The target was an endonuclease from Verrucomicrobiales, possibly a single domain of it, with this sequence: MLTPTDIAEYGERHVEKWLIEHGYRCYHHKQLHGSKDLEARSDENNLLIHVSASLEPRHAPDLTQTDHDSVCARAMMLGFDPWMAQVQVDRHGDLFGEIEWKKLK

The starting binder was a nanobody of 119 residues: QVQLVESGGGLVQAGGSLRLSCAASGSISGFSVMGWYRQAPGKQRELVATITSALQTLYADSVKGRFTISRDNAKNTVYLQMNSLKPEDTAVYYCRHTQRSDDTFKDYWGQGTQVTVSS

Folding the sequences together gives this model.
Amino acid sequence: MLTPTDIAEYGERHVEKWLIEHGYRCYHHKQLHGSKDLEARSDENNLLIHVSASLEPRHAPDLTQTDHDSVCARAMMLGFDPWMAQVQVDRHGDLFGEIEWKKLK
Amino acid sequence: QVQLVESGGGLVQAGGSLRLSCAASGSISGFSVMGWYRQAPGKQRELVATITSALQTLYADSVKGRFTISRDNAKNTVYLQMNSLKPEDTAVYYCRHTQRSDDTFKDYWGQGTQVTVSS
């Protein structure tokens, strides 16, 4: 039985795996801003990613406007592109479906 | 609006070799990652190898030293050279192409090509 903390951690692991498979180096600063933001760096671009996760069949929540604006402001300060990754996991923490990527703004 | 055409699968004896190809056509963006995944019966689909448009590669541990991924950016084609094949490599191999499009990343998957390695 997965706790909300377990679901969030599995979601982050799946996003990190995706990023690595796509040529990014990942930096995890989970407690830096009290959020689930990941920094992903490559030679081509840098991403600031908010991970939102849920247990299937629930869709991962969208950001509130306040959180959306906070992520975008932080991305602007860093010179990064702001993104959200929405992830569903099953009861074992395995990826359910595909990660939904949404560029913020 | 990207179509993937895979070829090169088949039946081969253990220790043999195959070369898979996957050509992407359509609206190809600048950010592009192509790769191969495989799924054996009763198992989850797993990564085999990926290659970026800058030719950075990643391999699953199970295929390192035996498989080589390469790409021809001019043809938008990815290749997988599979050497020293084992019965455990038997699976449907899927080409994947991921690119950035507008406000998302778009994934495209081929229909798969069967690779069967007999002992």

The site comprised a target helix bearing W18, I20, E21 and H22, the adjoining G23, Y24 and R25, a loop from S42 to N45, and a strand surface including L47, W83, W101 and K103. Residues are numbered sequentially along each chain, not by an antibody scheme. All structures and binding changes described here are computational predictions, not observations.

At the start, the binder's framework and CDR2 gathered around target E21, while CDR1 lay against target H22 and Y24. CDR3 reached the target's tryptophans and hydrogen-bonded to its backbone at W101 and K103. Every replacement below was made in the binder, and each round was compared with the best design so far.

## Round 1: V33R/T50A/R96M

With V33R/T50A/R96M, predicted binding was much weaker. Binder V33 had rested on target H22, T50 had hydrogen-bonded to the backbone of target E21, and R96 had formed a salt bridge with target E98. The variant could not be placed reliably. Crowding by the long arginine and loss of the polar contacts were both plausible causes.

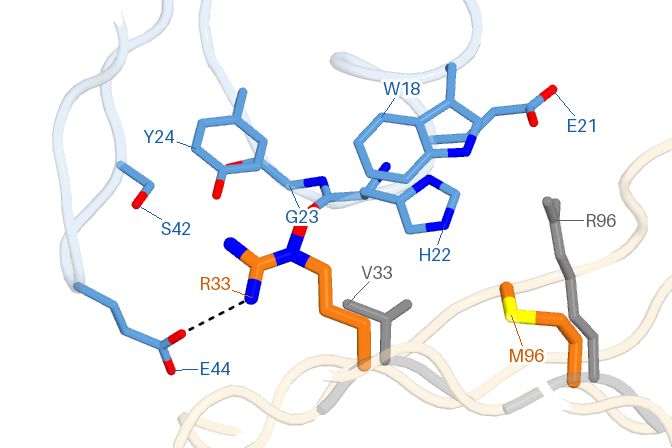
V33R and R96M near target E21, H22 and Y24, with old side chains gray, new ones orange and target residues blue. These views use one predicted model apiece and draw its polar contacts as dashes; the description keeps to bonds found in a majority of the models.

## Round 2: F31V/F105V/D107R

F31V/F105V/D107R greatly weakened the modelled interaction, and again no dependable pose emerged. Binder F31 had lain against target Y24, and F105 against target W18, W83 and W101. Valine offers much less surface than phenylalanine, which may have outweighed any benefit from reversing the charge of binder D107 beside target E98.

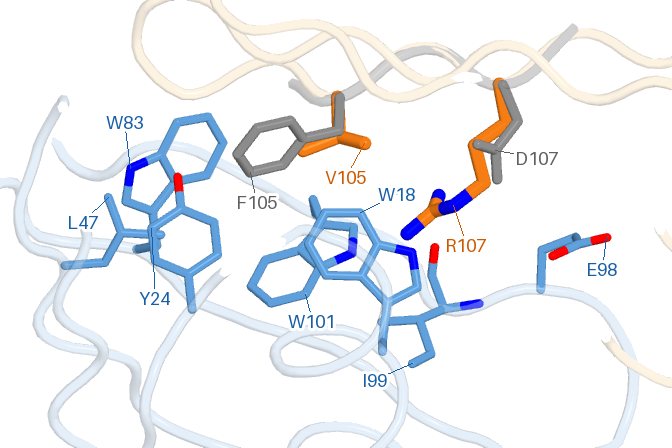
F105V and D107R, overlaid on the earlier pose, near target W18, W83, E98 and W101.

## Round 3: Q56R

Q56R made predicted binding stronger and was carried forward. The CDR2 glutamine had only grazed target G23, whereas the longer, positively charged arginine formed a salt bridge with target D43. Reaching this acidic loop probably helped, although the comparison did not show that the charge itself was necessary.

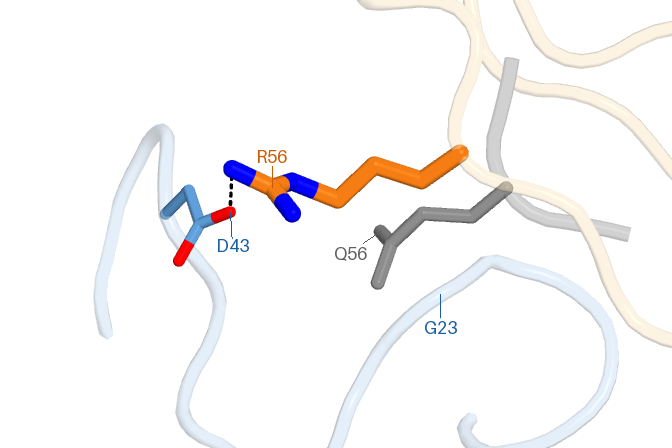
Q56R with target G23 and D43.

## Round 4: F31Y/R100Q

After F31Y/R100Q, the modelled interaction grew stronger, and both replacements were kept. Binder F31 had by now been making only slight contact; tyrosine, with its added hydroxyl, hydrogen-bonded to the backbone of target H22 and packed against target Y24, S42 and E44. Binder Q100 preserved the arginine's contact with target W83, gained a hydrogen bond to target N45 and removed a positive charge near target K103. Either replacement could have supplied the gain.

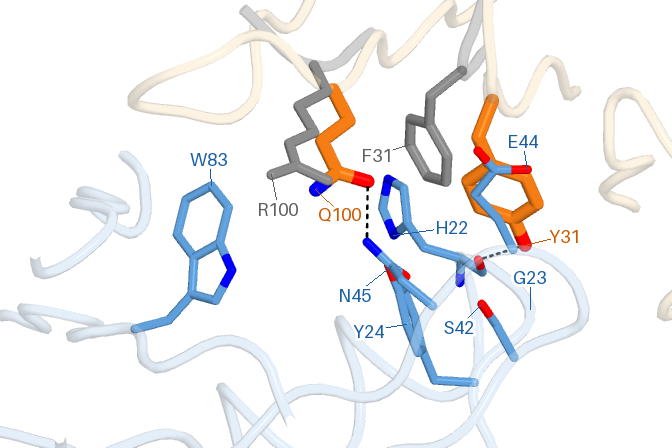
F31Y and R100Q with target H22, Y24, E44, N45 and W83.

## Round 5: S32N/S53N/A54G

S32N/S53N/A54G strengthened predicted binding, and this variant became the best design so far. In CDR2, N53 hydrogen-bonded to target E44, where serine had made no lasting contact. Binder G54 gave up alanine's faint touch on target D43, and position 32 had no stable contact before or after. The new bond was the most visible explanation, though changes in loop shape may also have contributed.

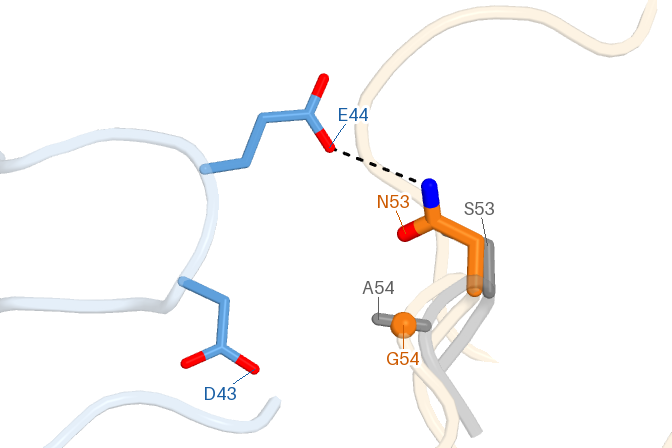
S53N and A54G with target D43 and E44.

## Round 6: L58I/R96K/T104V

Predicted binding for L58I/R96K/T104V was weaker. Binder I58 only skimmed target I20 and E21, where leucine had packed. Valine resembles threonine in shape but has no hydroxyl, and binder position 104 lost its hydrogen bond to the backbone of target W101. New hydrogen bonds from binder K96 to target H22 and binder R56 to the target G23 backbone apparently did not compensate.

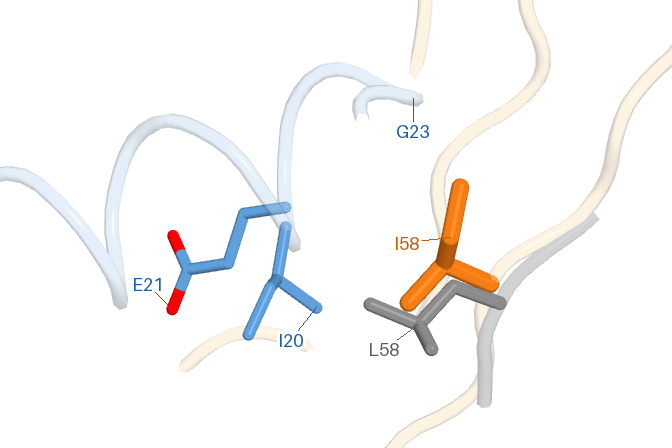
L58I with target I20, E21 and G23.

## Round 7: R56Q/L58Y/D102S

R56Q/L58Y/D102S left the modelled interaction about the same, and was not adopted. Binder Q56 hydrogen-bonded to target D43 in place of the salt bridge and removed a positive charge near target R25, perhaps an even trade. Binder Y58 covered target I20 and E21 as leucine had, while position 102 remained marginal to target K103.

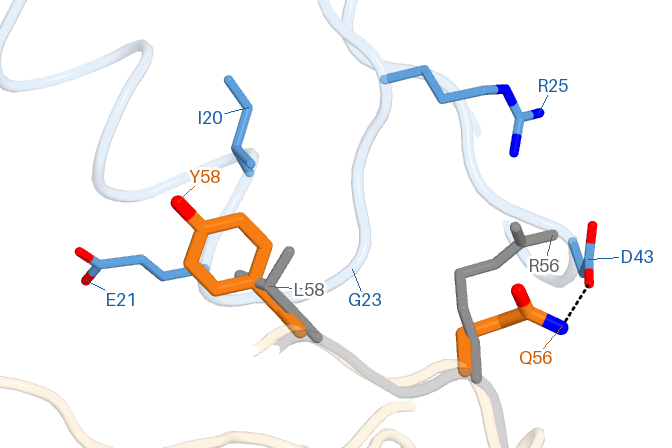
R56Q and L58Y with target I20, E21, R25 and D43.

## Round 8: L58V/F105Y

L58V/F105Y produced little change in predicted binding. The shorter binder V58 scarcely reached target I20. Binder Y105 stayed against the target's tryptophans and hydrogen-bonded to target Y24, but lost phenylalanine's contact with target L47. Elsewhere, binder Y31 left target S42, and binder Q100 lost its bond to target N45. These contacts seemed dispensable here, or else were offset.

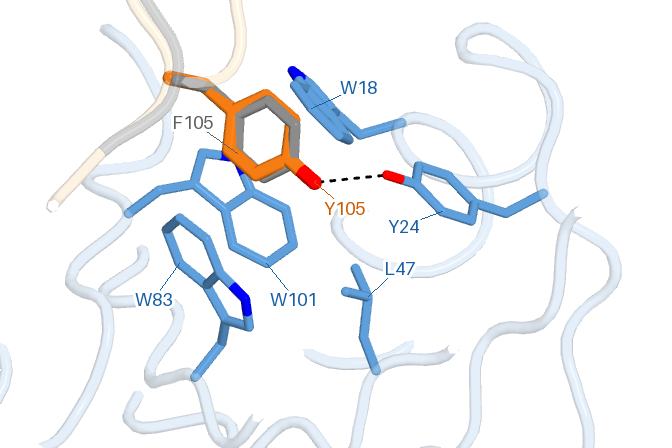
F105Y with target W18, Y24, L47, W83 and W101.

## Round 9: Q100P/T104G

With Q100P/T104G, the modelled interaction became far weaker. Binder P100 still touched target W83 but could not hydrogen-bond to target N45, and G104 lost the bond to the target W101 backbone. The backbone pairing of binder D103 with target K103 also disappeared, as did the bond from binder Y37 to target E21. A rigid proline and a flexible glycine may together have disturbed how CDR3 sat.

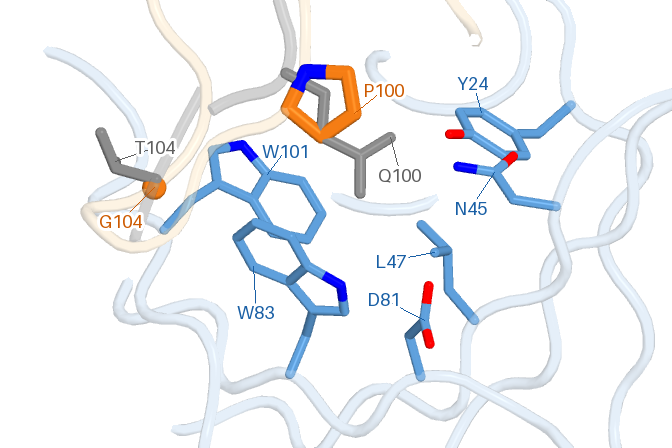
Q100P and T104G with target N45, W83 and W101.

## Round 10: F105Y

F105Y alone left predicted binding essentially unchanged, so phenylalanine stayed. The binder's ring again met target W18, W83 and W101, exchanging contact with target L47 for a hydrogen bond to target Y24. The pocket appeared to accept a hydroxyl without rewarding it.

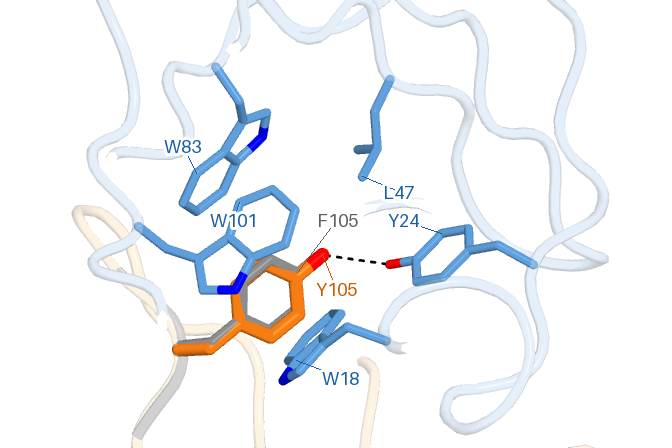
F105Y with target Y24, L47 and the tryptophans W18, W83 and W101.

## Round 11: D102N/D103E/F105P

D102N/D103E/F105P sharply weakened predicted binding, and the complex could not be modelled with confidence. Binder D102 had been peripheral, and D103 had bonded to target K103 through its backbone, as glutamate could in principle do. Proline was therefore the likeliest cause, since it both removed the ring lying against the target's tryptophans and constrained CDR3.

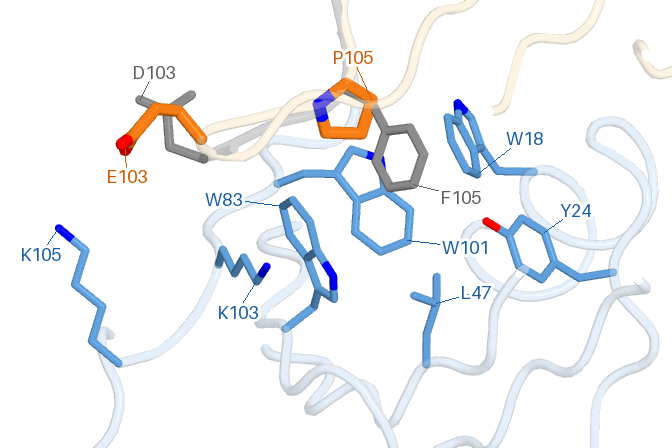
F105P and D103E with target W18, W83, W101 and K103.

## Round 12: Y31R/L58F/D102E

For Y31R/L58F/D102E, the modelled interaction was about as strong as before. Binder R31 kept tyrosine's bond to the target H22 backbone, adding a hydrogen bond to target Y24 and a salt bridge with target E44, but left target S42. Binder F58 packed against target I20 but no longer E21, and E102 hardly met target K103.

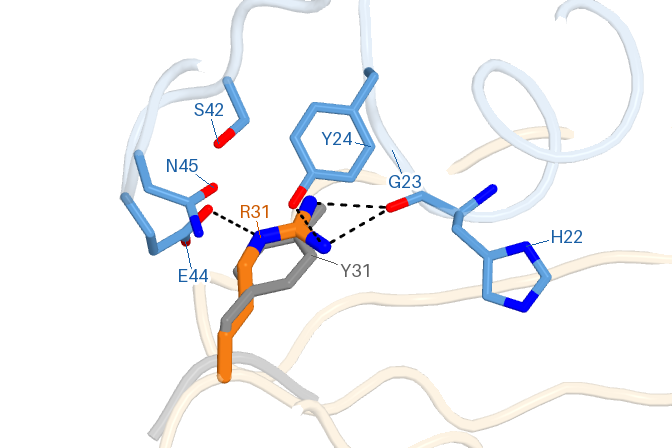
Y31R with target H22, Y24, S42 and E44.

## Round 13: T52S/S101D/D103S

T52S/S101D/D103S gave weaker predicted binding. Binder position 52 lost its light touch on target H22 and G23, position 101 still just brushed target W83, and S103 retained the backbone bond to target K103. These small contact changes did not explain the decline.

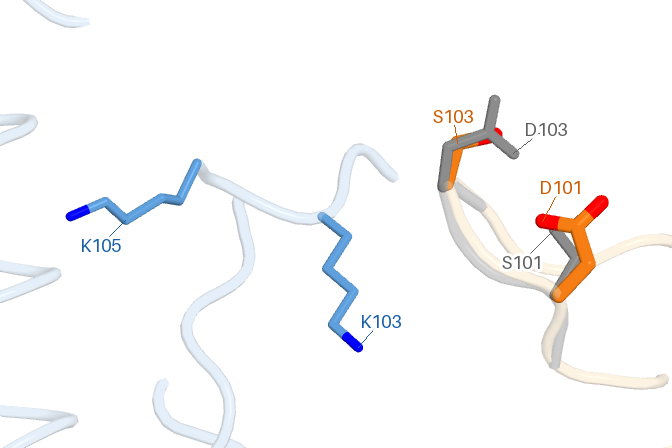
D103S and S101D with target K103 and K105.

## Round 14: G30A/Y31R/F105I

Under G30A/Y31R/F105I, the modelled interaction weakened greatly. Binder A30 lost glycine's slight contact with target E44, and R31 shifted to target N45 and D81, abandoning the H22 backbone. Binder I105 reached the target's tryptophans but not its L47. A displaced CDR1 and a less well filled pocket may both have mattered, despite a new salt bridge between binder R96 and target E21.

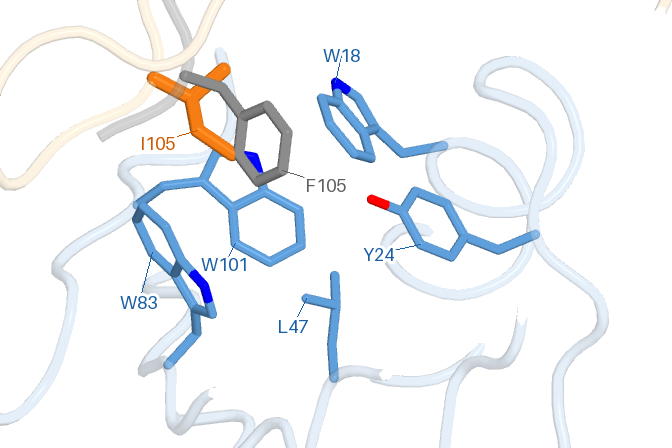
F105I with target W18, L47, W83 and W101.

## Round 15: Y31R/D102N/F105H

Y31R/D102N/F105H made predicted binding weaker. Binder R31 made the same contacts as in round 12, and N102 remained peripheral to target K103. Binder H105 met the target's tryptophans but missed its L47, while binder Q100 gained a hydrogen bond to target Y24. Suspicion fell mainly on histidine, whose smaller, more polar ring may suit this hydrophobic pocket poorly.

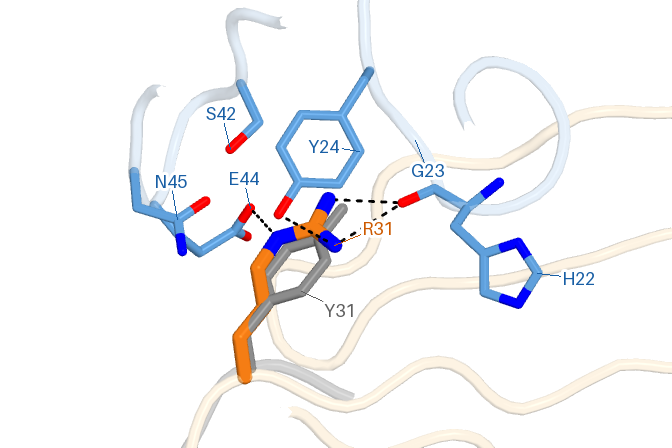
Y31R with target H22, Y24 and E44.

## Round 16: G30S/R56S

The modelled interaction was weaker with G30S/R56S. The short binder S56 lost arginine's salt bridge to target D43 and its packing on target G23, and S30 had no lasting contact. Binder Y31 also left target S42, and binder Q100 lost its bond to target N45, although binder R96 paired with target E21. Either the shorter reach or the loss of glycine's flexibility could have been responsible.

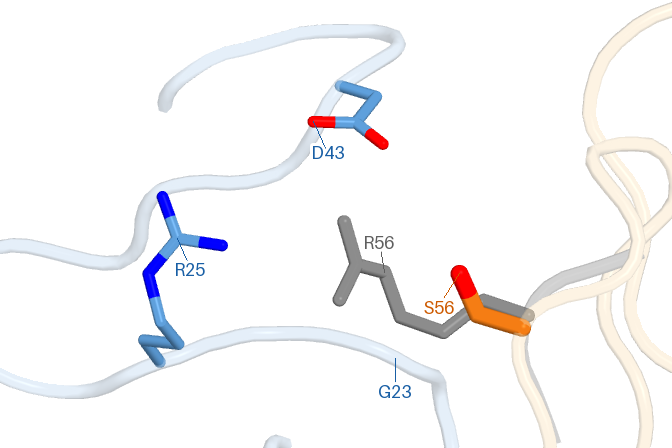
R56S with target G23, R25 and D43.

## Round 17: R56W

R56W made no appreciable difference to predicted binding, and arginine was retained. The binder's tryptophan only grazed target D43, so the salt bridge was evidently not essential in this design. Removing the positive charge near target R25 may have offset its loss.

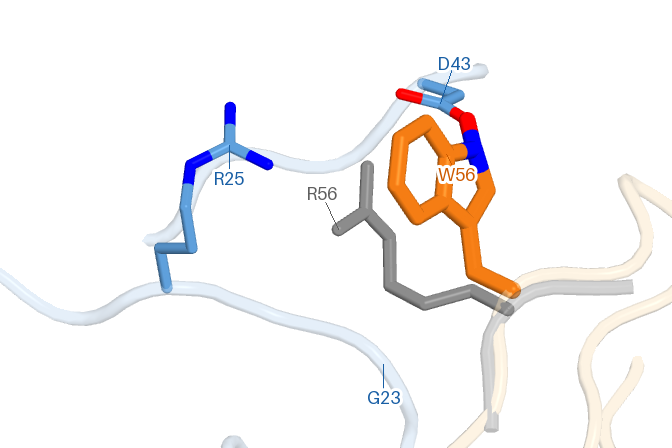
R56W with target G23, R25 and D43.

## Round 18: G30N/F105L/D107N

With G30N/F105L/D107N, predicted binding fell steeply. Binder N30 made no stable contact, and neighbouring Y31 came away from target Y24 and S42. Binder L105 touched the target's tryptophans but not its L47, and binder Q100 lost its bond to target N45. Neither removing the like charge near target E98 nor new contact between binder R96 and target H22 rescued the variant. As in round 14, the effects of replacing G30 and F105 could not be separated.

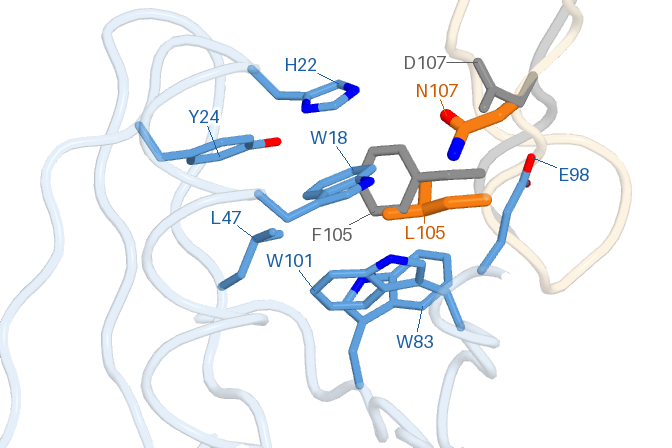
F105L and D107N with target W18, L47, W83, E98 and W101.

## Round 19: Y31R

Y31R by itself left the modelled interaction much as it was, and tyrosine stayed. The binder's arginine preserved the bond to the target H22 backbone and packed against target Y24 and E44. Its extra hydrogen bond and salt bridge brought no net gain, perhaps because charged groups pay a cost on leaving water.

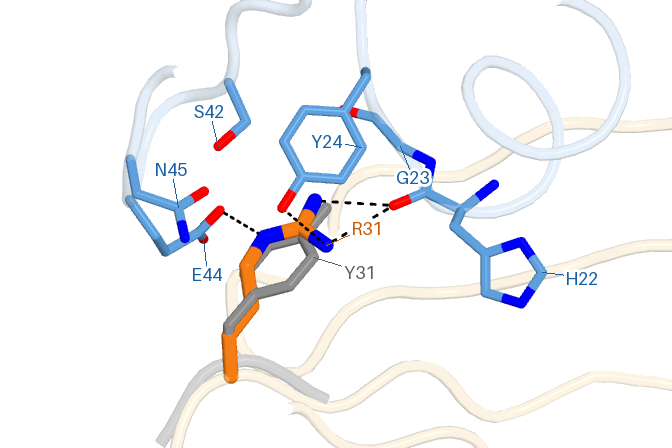
Y31R with target H22, Y24, S42, E44 and N45.

## The resulting design

The best design overall was that of round 5, carrying F31Y/S32N/S53N/A54G/Q56R/R100Q. Its interface was modelled with confidence, and its predicted binding was much stronger than at the start.

Its sequence was: QVQLVESGGGLVQAGGSLRLSCAASGSISGYNVMGWYRQAPGKQRELVATITNGLRTLYADSVKGRFTISRDNAKNTVYLQMNSLKPEDTAVYYCRHTQQSDDTFKDYWGQGTQVTVSS

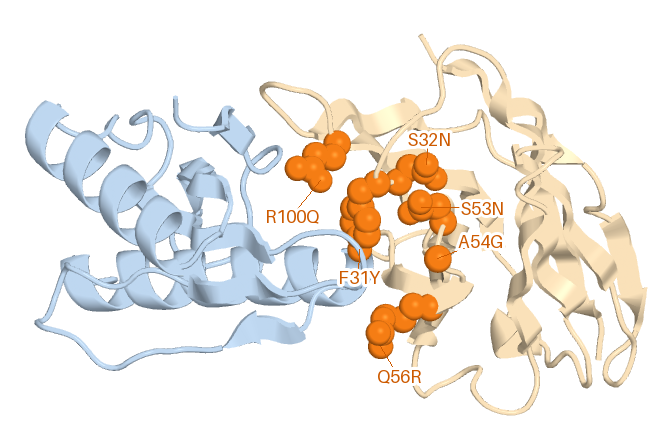
The whole final complex, with the target pale blue, the binder pale orange and side chains that differ from the start as orange spheres.

## What the target wants from a binder

The predictions favored phenylalanine or tyrosine at binder position 105, against target W18, W83 and W101, and tyrosine or arginine at position 31, bonded to the target H22 backbone. They also favored designs with polar side chains facing the target's D43–N45 loop: N53, Q100 and R56, although glutamine or tryptophan could stand in for the last. Binder V33, Y37, L47, T50 and T98 held the target helix, while D103 and T104 bonded to the target's strand backbone. Position 58 accepted several hydrophobic or aromatic residues, and position 102 appeared permissive.

The changes to avoid, according to the predictions, were smaller or more polar rings and non-aromatic residues at binder position 105, proline in CDR3, loss of the T104 hydroxyl and replacement of G30. Each was tested only alongside other replacements, so these cautions remained inferences. An added hydrogen bond or salt bridge did not by itself guarantee stronger predicted binding.